Side-chain swaps in a minibinder against a Chloroflexota response regulator

The target is a response regulator from a Chloroflexota bacterium, or possibly one domain of it.

Target sequence: MTTLLYVEDHPPARLLMQAIIAELTDCELITAESGAAARALLTQHTPDLYIIDLDLPDTDGLALAAALTQTHAAPVILVSAYAEAIQTDQFTHSDYVYLAKPLDPDDVAAAVRRALARH

Starting binder: QRRTPAERARNRRRFRELAAEADRAAEEDPDRYRELLERISDVFGVPAEAIIAYYRRQREIRRERLRQ

Every structure and verdict here comes from computed predictions, with no affinity measured.

Q: Is the Arg3→Met + Arg16→Tyr candidate predicted to outperform the starting binder?

A: No, it underperforms badly. Binder Arg3, in the N-terminal loop, forms a salt bridge with target Glu23, and Arg16, in helix 1, forms one with target Asp106. The candidate cannot be placed reliably. Losing charges that suit these acids is a plausible cause, though the swaps cannot be judged separately.

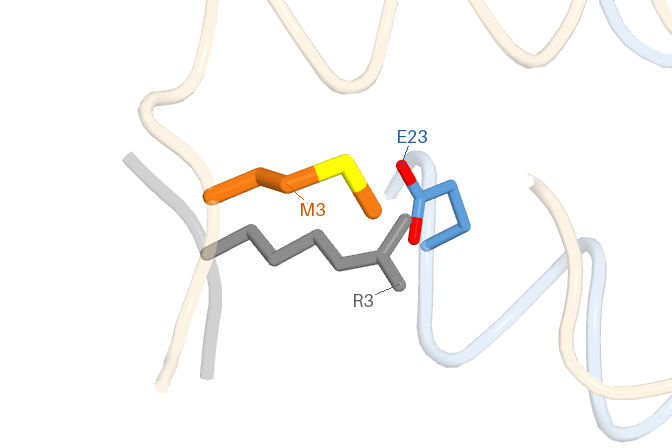
Arg3→Met laid onto the earlier pose near target Glu23, with the old side chain gray, the new one orange and target residues blue. The close-ups each come from a single predicted structure, whose polar contacts are dashed; a bond that most other predictions lack is treated as absent in the text.

Q: Is Ala50→Glu + Gln58→Glu predicted to hurt binding?

A: Yes, it hurts. In binder helix 3, Ala50 rests against target Pro12, and Gln58 against target Lys101 and Pro102. With both turned into acids, the binding position becomes uncertain. Charge may be unwelcome beside these nonpolar rings.

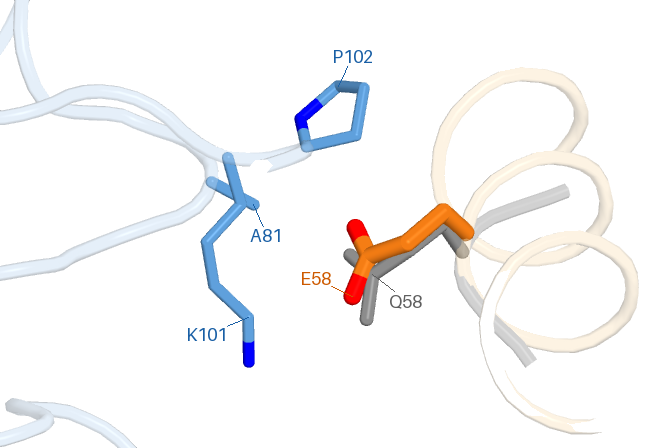
Gln58→Glu with target Ala81, Lys101 and Pro102.

Q: How does Gln58→Glu alone rate for predicted binding: helps, hurts, or neutral?

A: It hurts, again leaving no dependable pose. Glutamate is nearly glutamine's shape, so charge is the likely problem, even with target Lys101 nearby. A neighboring lysine does not guarantee a useful salt bridge.

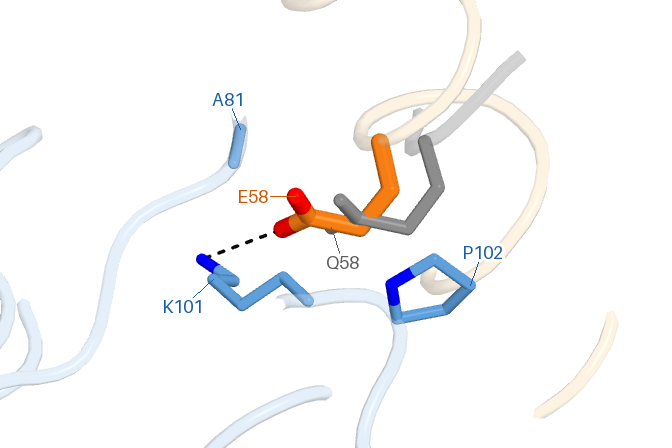
Gln58→Glu beside target Ala81, Lys101 and Pro102.

Q: Does the Val46→Leu candidate retain, exceed, or fall short of the running best's predicted binding?

A: It exceeds it. Binder Val46, in the loop before helix 3, only grazes target Leu15 and Ala19. The longer leucine settles against target Leu15 and Leu16, probably filling this hydrophobic patch better. Binder Phe44 also reaches target Ile20, while Arg8 loses its salt bridge to target Asp26. This candidate becomes the running best.

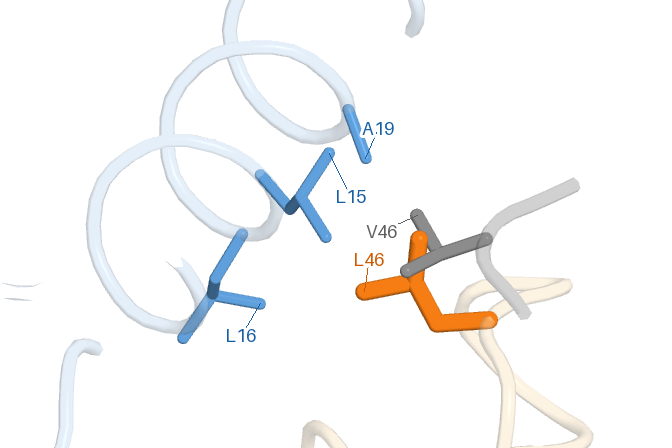
Val46→Leu with target Leu15, Leu16 and Ala19.

Q: Is the Gln1→Pro + Gly45→Asn candidate expected to outperform the running best?

A: No, they perform about alike. Both binder positions lie in loops and make no lasting contact with the target, before or after. Neither swap is kept.

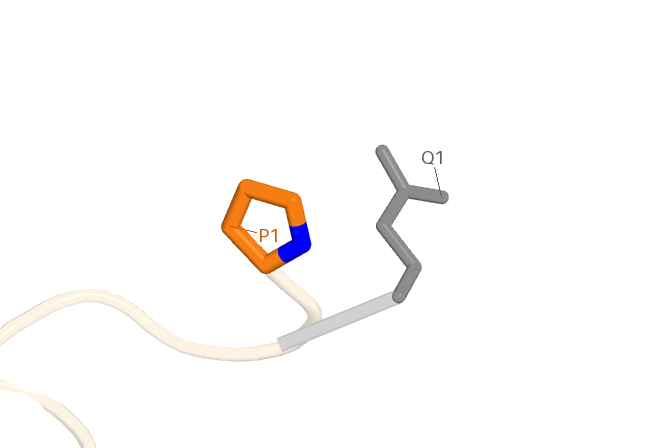
Gln1→Pro, with the old binder laid onto the new pose and no target residue near enough to draw.

Q: Does Tyr54→His hurt the modelled binding?

A: Yes, severely. Binder Tyr54, in helix 3, nestles among target Pro12, Ala13, Leu16 and Pro102 and hydrogen-bonds to the backbone of target Leu103. With histidine, no trustworthy arrangement emerges. Its smaller, more polar ring probably fills this pocket poorly.

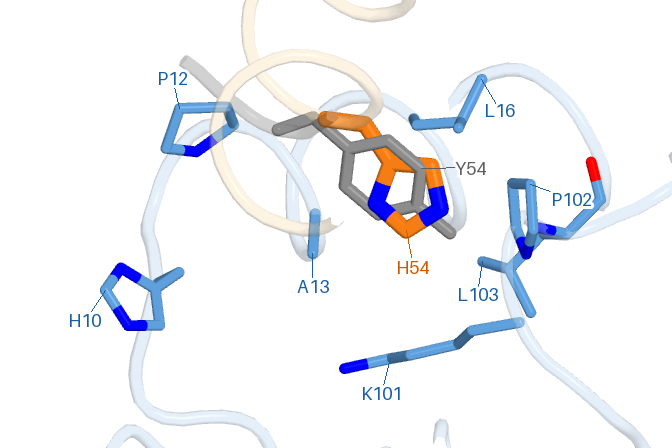
Tyr54→His among target Pro12, Ala13, Leu16, Pro102 and Leu103.

Q: Does Tyr54→His + Gln58→Glu help, hurt, or leave predicted binding alone?

A: It hurts greatly. The binder gives up the tyrosine in the pocket and the neutral glutamine against target Ala81 and Lys101, and its placement is again uncertain. Each swap is unfavorable alone, and pairing them rescues nothing.

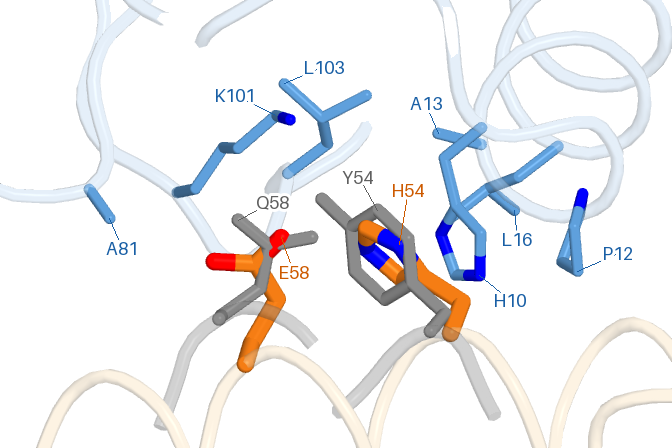
Tyr54→His + Gln58→Glu with target Pro12, Leu16, Ala81, Lys101 and Leu103.

Q: Will Ala25→Val + Val43→Leu retain, exceed, or fall short of the running best's computed binding?

A: It exceeds it. Neither binder position, in helices 1 and 2 respectively, touches the target steadily before or after, although binder Arg62 gains a salt bridge to target Glu84. Larger hydrophobic side chains might firm up the binder's fold, but the contacts do not establish a cause. Both swaps join Leu46 in the running best.

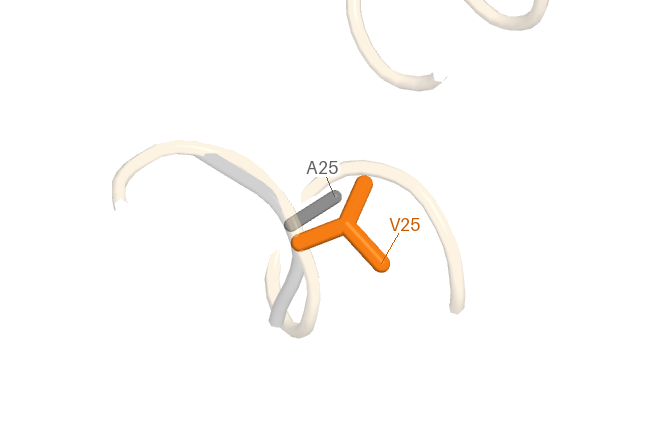
Ala25→Val, with no target residue close enough to draw.

Q: Does the Arg57→Glu candidate outperform the running best in predicted binding?

A: No, it falls far behind. Binder Arg57, in helix 3, bridges to target Asp9 and leans on His10. Glutamate hydrogen-bonds to target His10 and touches Pro12, but the bridge is gone and the binder shifts, pulling its Phe15 off target Pro105. Reversing the charge beside an aspartate is the likely cause.

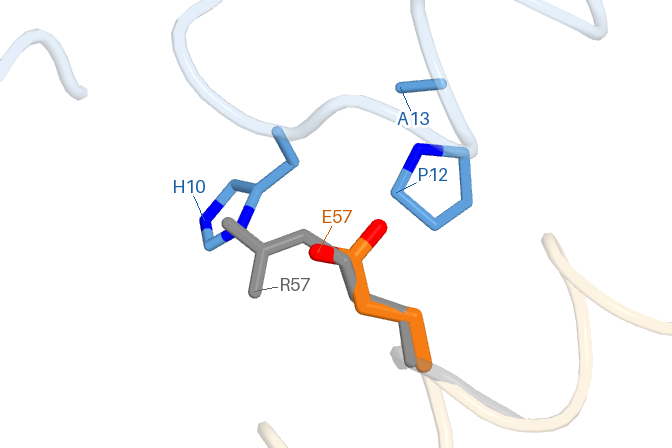
Arg57→Glu near target His10, Pro12 and Ala13, with the old binder laid onto the new pose.

Q: Is Phe44→Lys + Tyr54→His expected to hurt binding?

A: Yes, heavily. Binder Phe44, in helix 2, covers target Leu16, Ile20 and Pro105, a nonpolar surface ill suited to lysine's charge. The candidate finds no reliable placement, but the histidine does that alone, so the lysine's share is unknown.

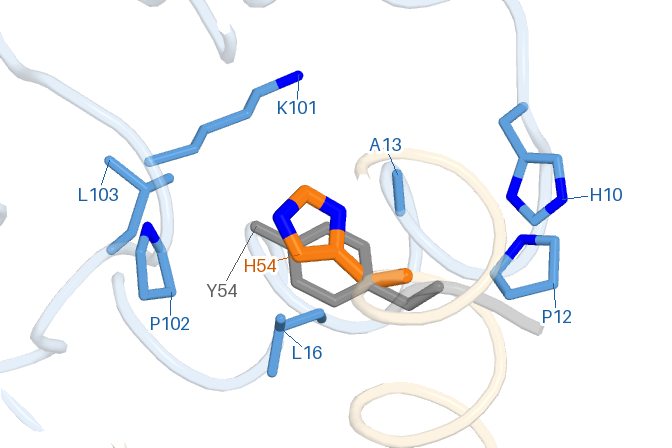
Tyr54→His with target Pro12, Leu16, Pro102 and Leu103.

Q: Is the predicted effect of Ile51→Val helpful, harmful, or neutral?

A: Very harmful. Either side chain at this helix 3 position only brushes target Leu16, yet the binder shifts, and its Arg12 and Phe15 lose their contacts with target Asp106 and Pro105, respectively. The local contacts do not explain so large an effect; isoleucine's extra carbon may support the binder's own packing.

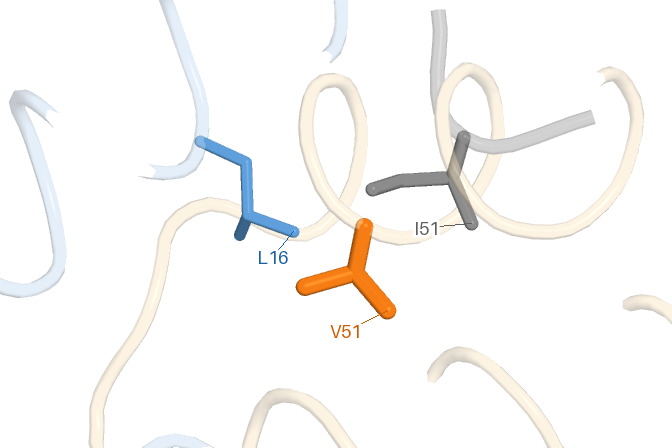
Ile51→Val beside target Leu16.

Q: Does Tyr54→His + Glu60→Arg retain, exceed, or fall short of the running best's modelled binding?

A: It falls far short. Binder position 60, in helix 3, has no steady target partner either way. Histidine keeps the hydrogen bond to target Leu103 but loses Pro12 and Ala13, and the shifted binder gives up its Arg12 and Arg16 bridges to target Asp106. That hydrogen bond apparently cannot stand in for tyrosine's fit.

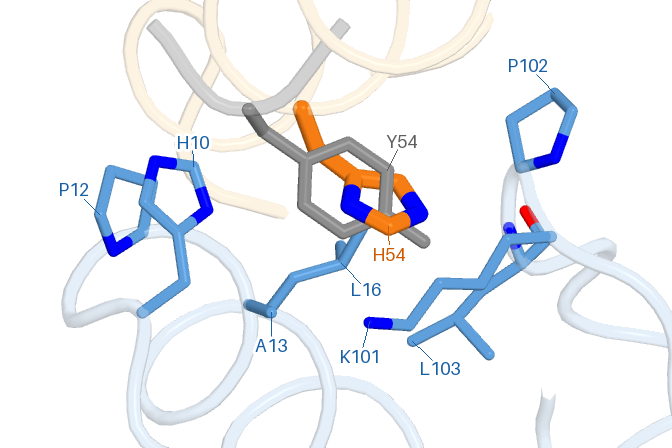
Tyr54→His near target Pro12, Ala13, Lys101 and Leu103.

Q: Is the Phe44→Lys + Ile51→Val candidate predicted to outperform the running best?

A: No, it does much worse. Binder Lys44 forms salt bridges with target Asp104 and Asp106 but abandons Leu16 and Ile20, while binder Val51 still just skims target Leu16. The pose moves, and the new bridges bring no rescue. Since the valine is very damaging alone, the lysine cannot be singled out.

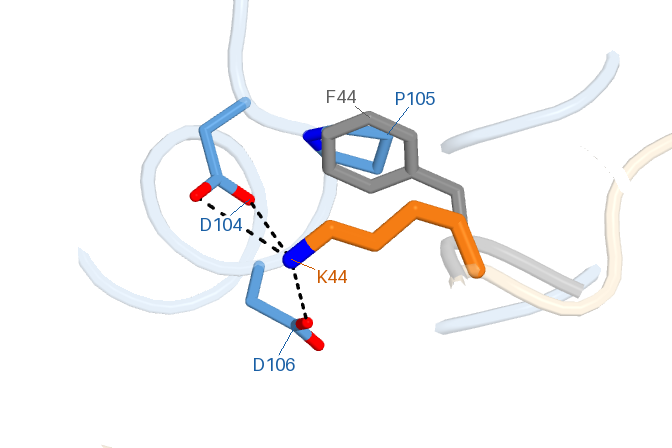
Phe44→Lys with target Asp104, Pro105 and Asp106, the old binder laid onto the new pose.

Q: Does Gln1→Pro + Tyr54→His hurt the computed binding?

A: Yes, by a wide margin. Binder position 1 stays free of steady contact, while histidine again keeps target Leu103 and loses Pro12 and Ala13 as the binder shifts. Given its showing alone, the histidine probably accounts for the drop.

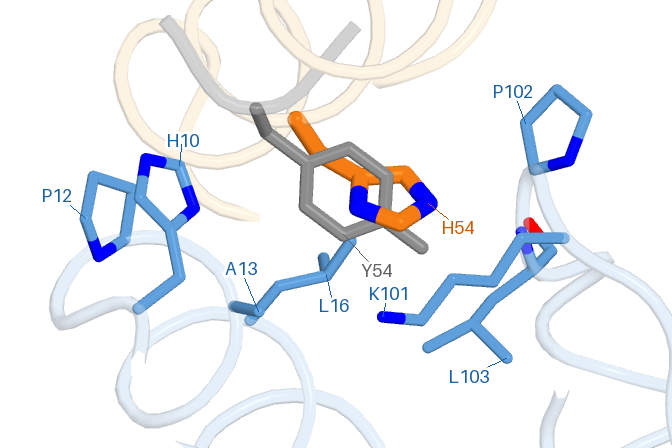
Tyr54→His amid target Pro12, Ala13, Leu16 and Leu103.

Q: How does Arg3→Asn + Gln58→Asp rate for predicted binding: helps, hurts, or neutral?

A: It hurts a great deal. Binder Asn3 reduces the salt bridge with target Glu23 to a hydrogen bond. Binder Asp58 touches target Pro102 as well as Lys101 but forms no salt bridge, and binder Arg62 loses its bridge to target Glu84. This echoes the earlier trouble with an acid at 58, though either swap could contribute.

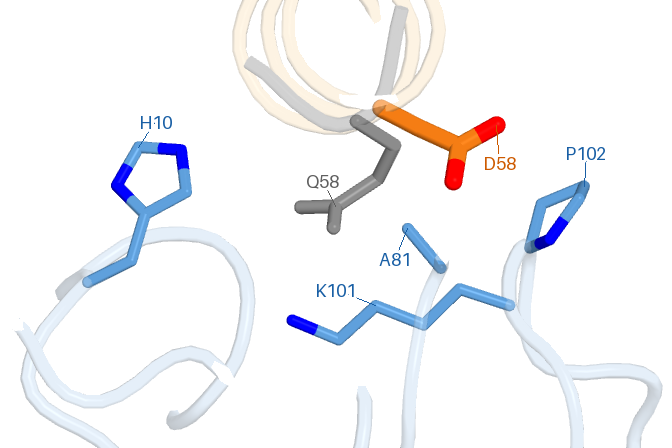
Gln58→Asp with target His10, Ala81, Lys101 and Pro102.

Q: Does Arg2→Phe + Arg12→Met retain, exceed, or fall short of the running best's predicted binding?

A: It exceeds it, and both swaps are kept. Binder Phe2 trades a salt bridge with target Asp26 for packing against Glu23 and Leu24, plus a backbone hydrogen bond to Glu23. In helix 1, binder Met12 gives up target Leu24 and the Asp106 bridge, lying against Pro105 and Asp106. Binder Arg8 now bridges to target Asp106, while Arg16 lets go of it. Added nonpolar contact with that acid still paired may explain the gain, but neither swap is tested alone.

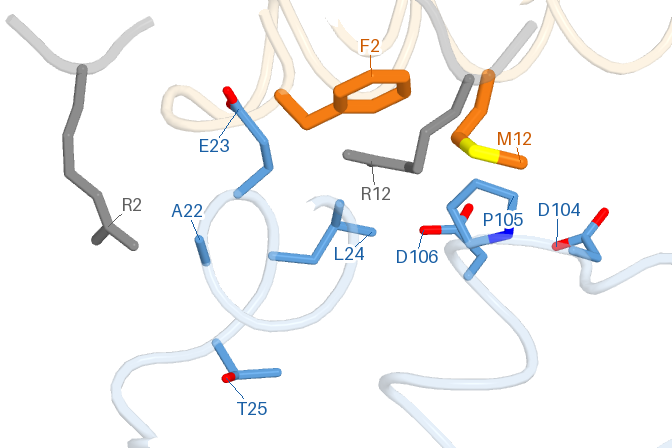
Arg2→Phe + Arg12→Met with target Glu23, Leu24, Pro105 and Asp106.

The overall best carries Arg2→Phe + Arg12→Met + Ala25→Val + Val43→Leu + Val46→Leu. It is predicted to bind far better than the start, with a confidently modelled interface.

Final binder: QFRTPAERARNMRRFRELAAEADRVAEEDPDRYRELLERISDLFGLPAEAIIAYYRRQREIRRERLRQ

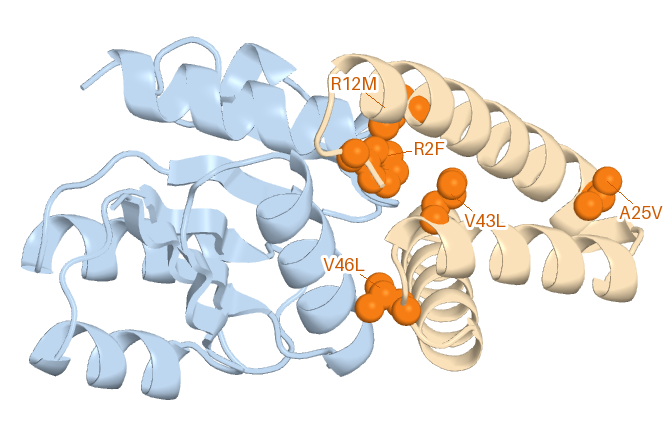
The whole final complex, target pale blue and binder pale orange, with side chains that differ from the start as orange spheres.

What does this target want from a binder? The predictions favor a hydrophobic center: tyrosine at binder position 54, between target Pro12, Leu16 and Pro102 and bonded to the Leu103 backbone, and leucine at 46, against target Leu15, Leu16 and Ala19. Binder Phe15 and Phe44 cover target Pro105, though neither is tested alone. The predictions also favor nonpolar Phe2 and Met12 as a pair, and Val25 and Leu43 together away from the interface.

Around that center, the modelled complex matches target acids with binder arginines: Arg8 with Asp106, Arg16 with Asp104, Arg62 with Glu84 and Arg65 with Asp55. The predictions favor keeping binder Arg57 by target His10, neutral Gln58 by target Lys101, and Ile51 despite its light contact. They argue against histidine at 54, valine at 51 and acids at 57 or 58, and less firmly against lysine at 44 or replacing Arg3 and Arg16, changes seen only in combination.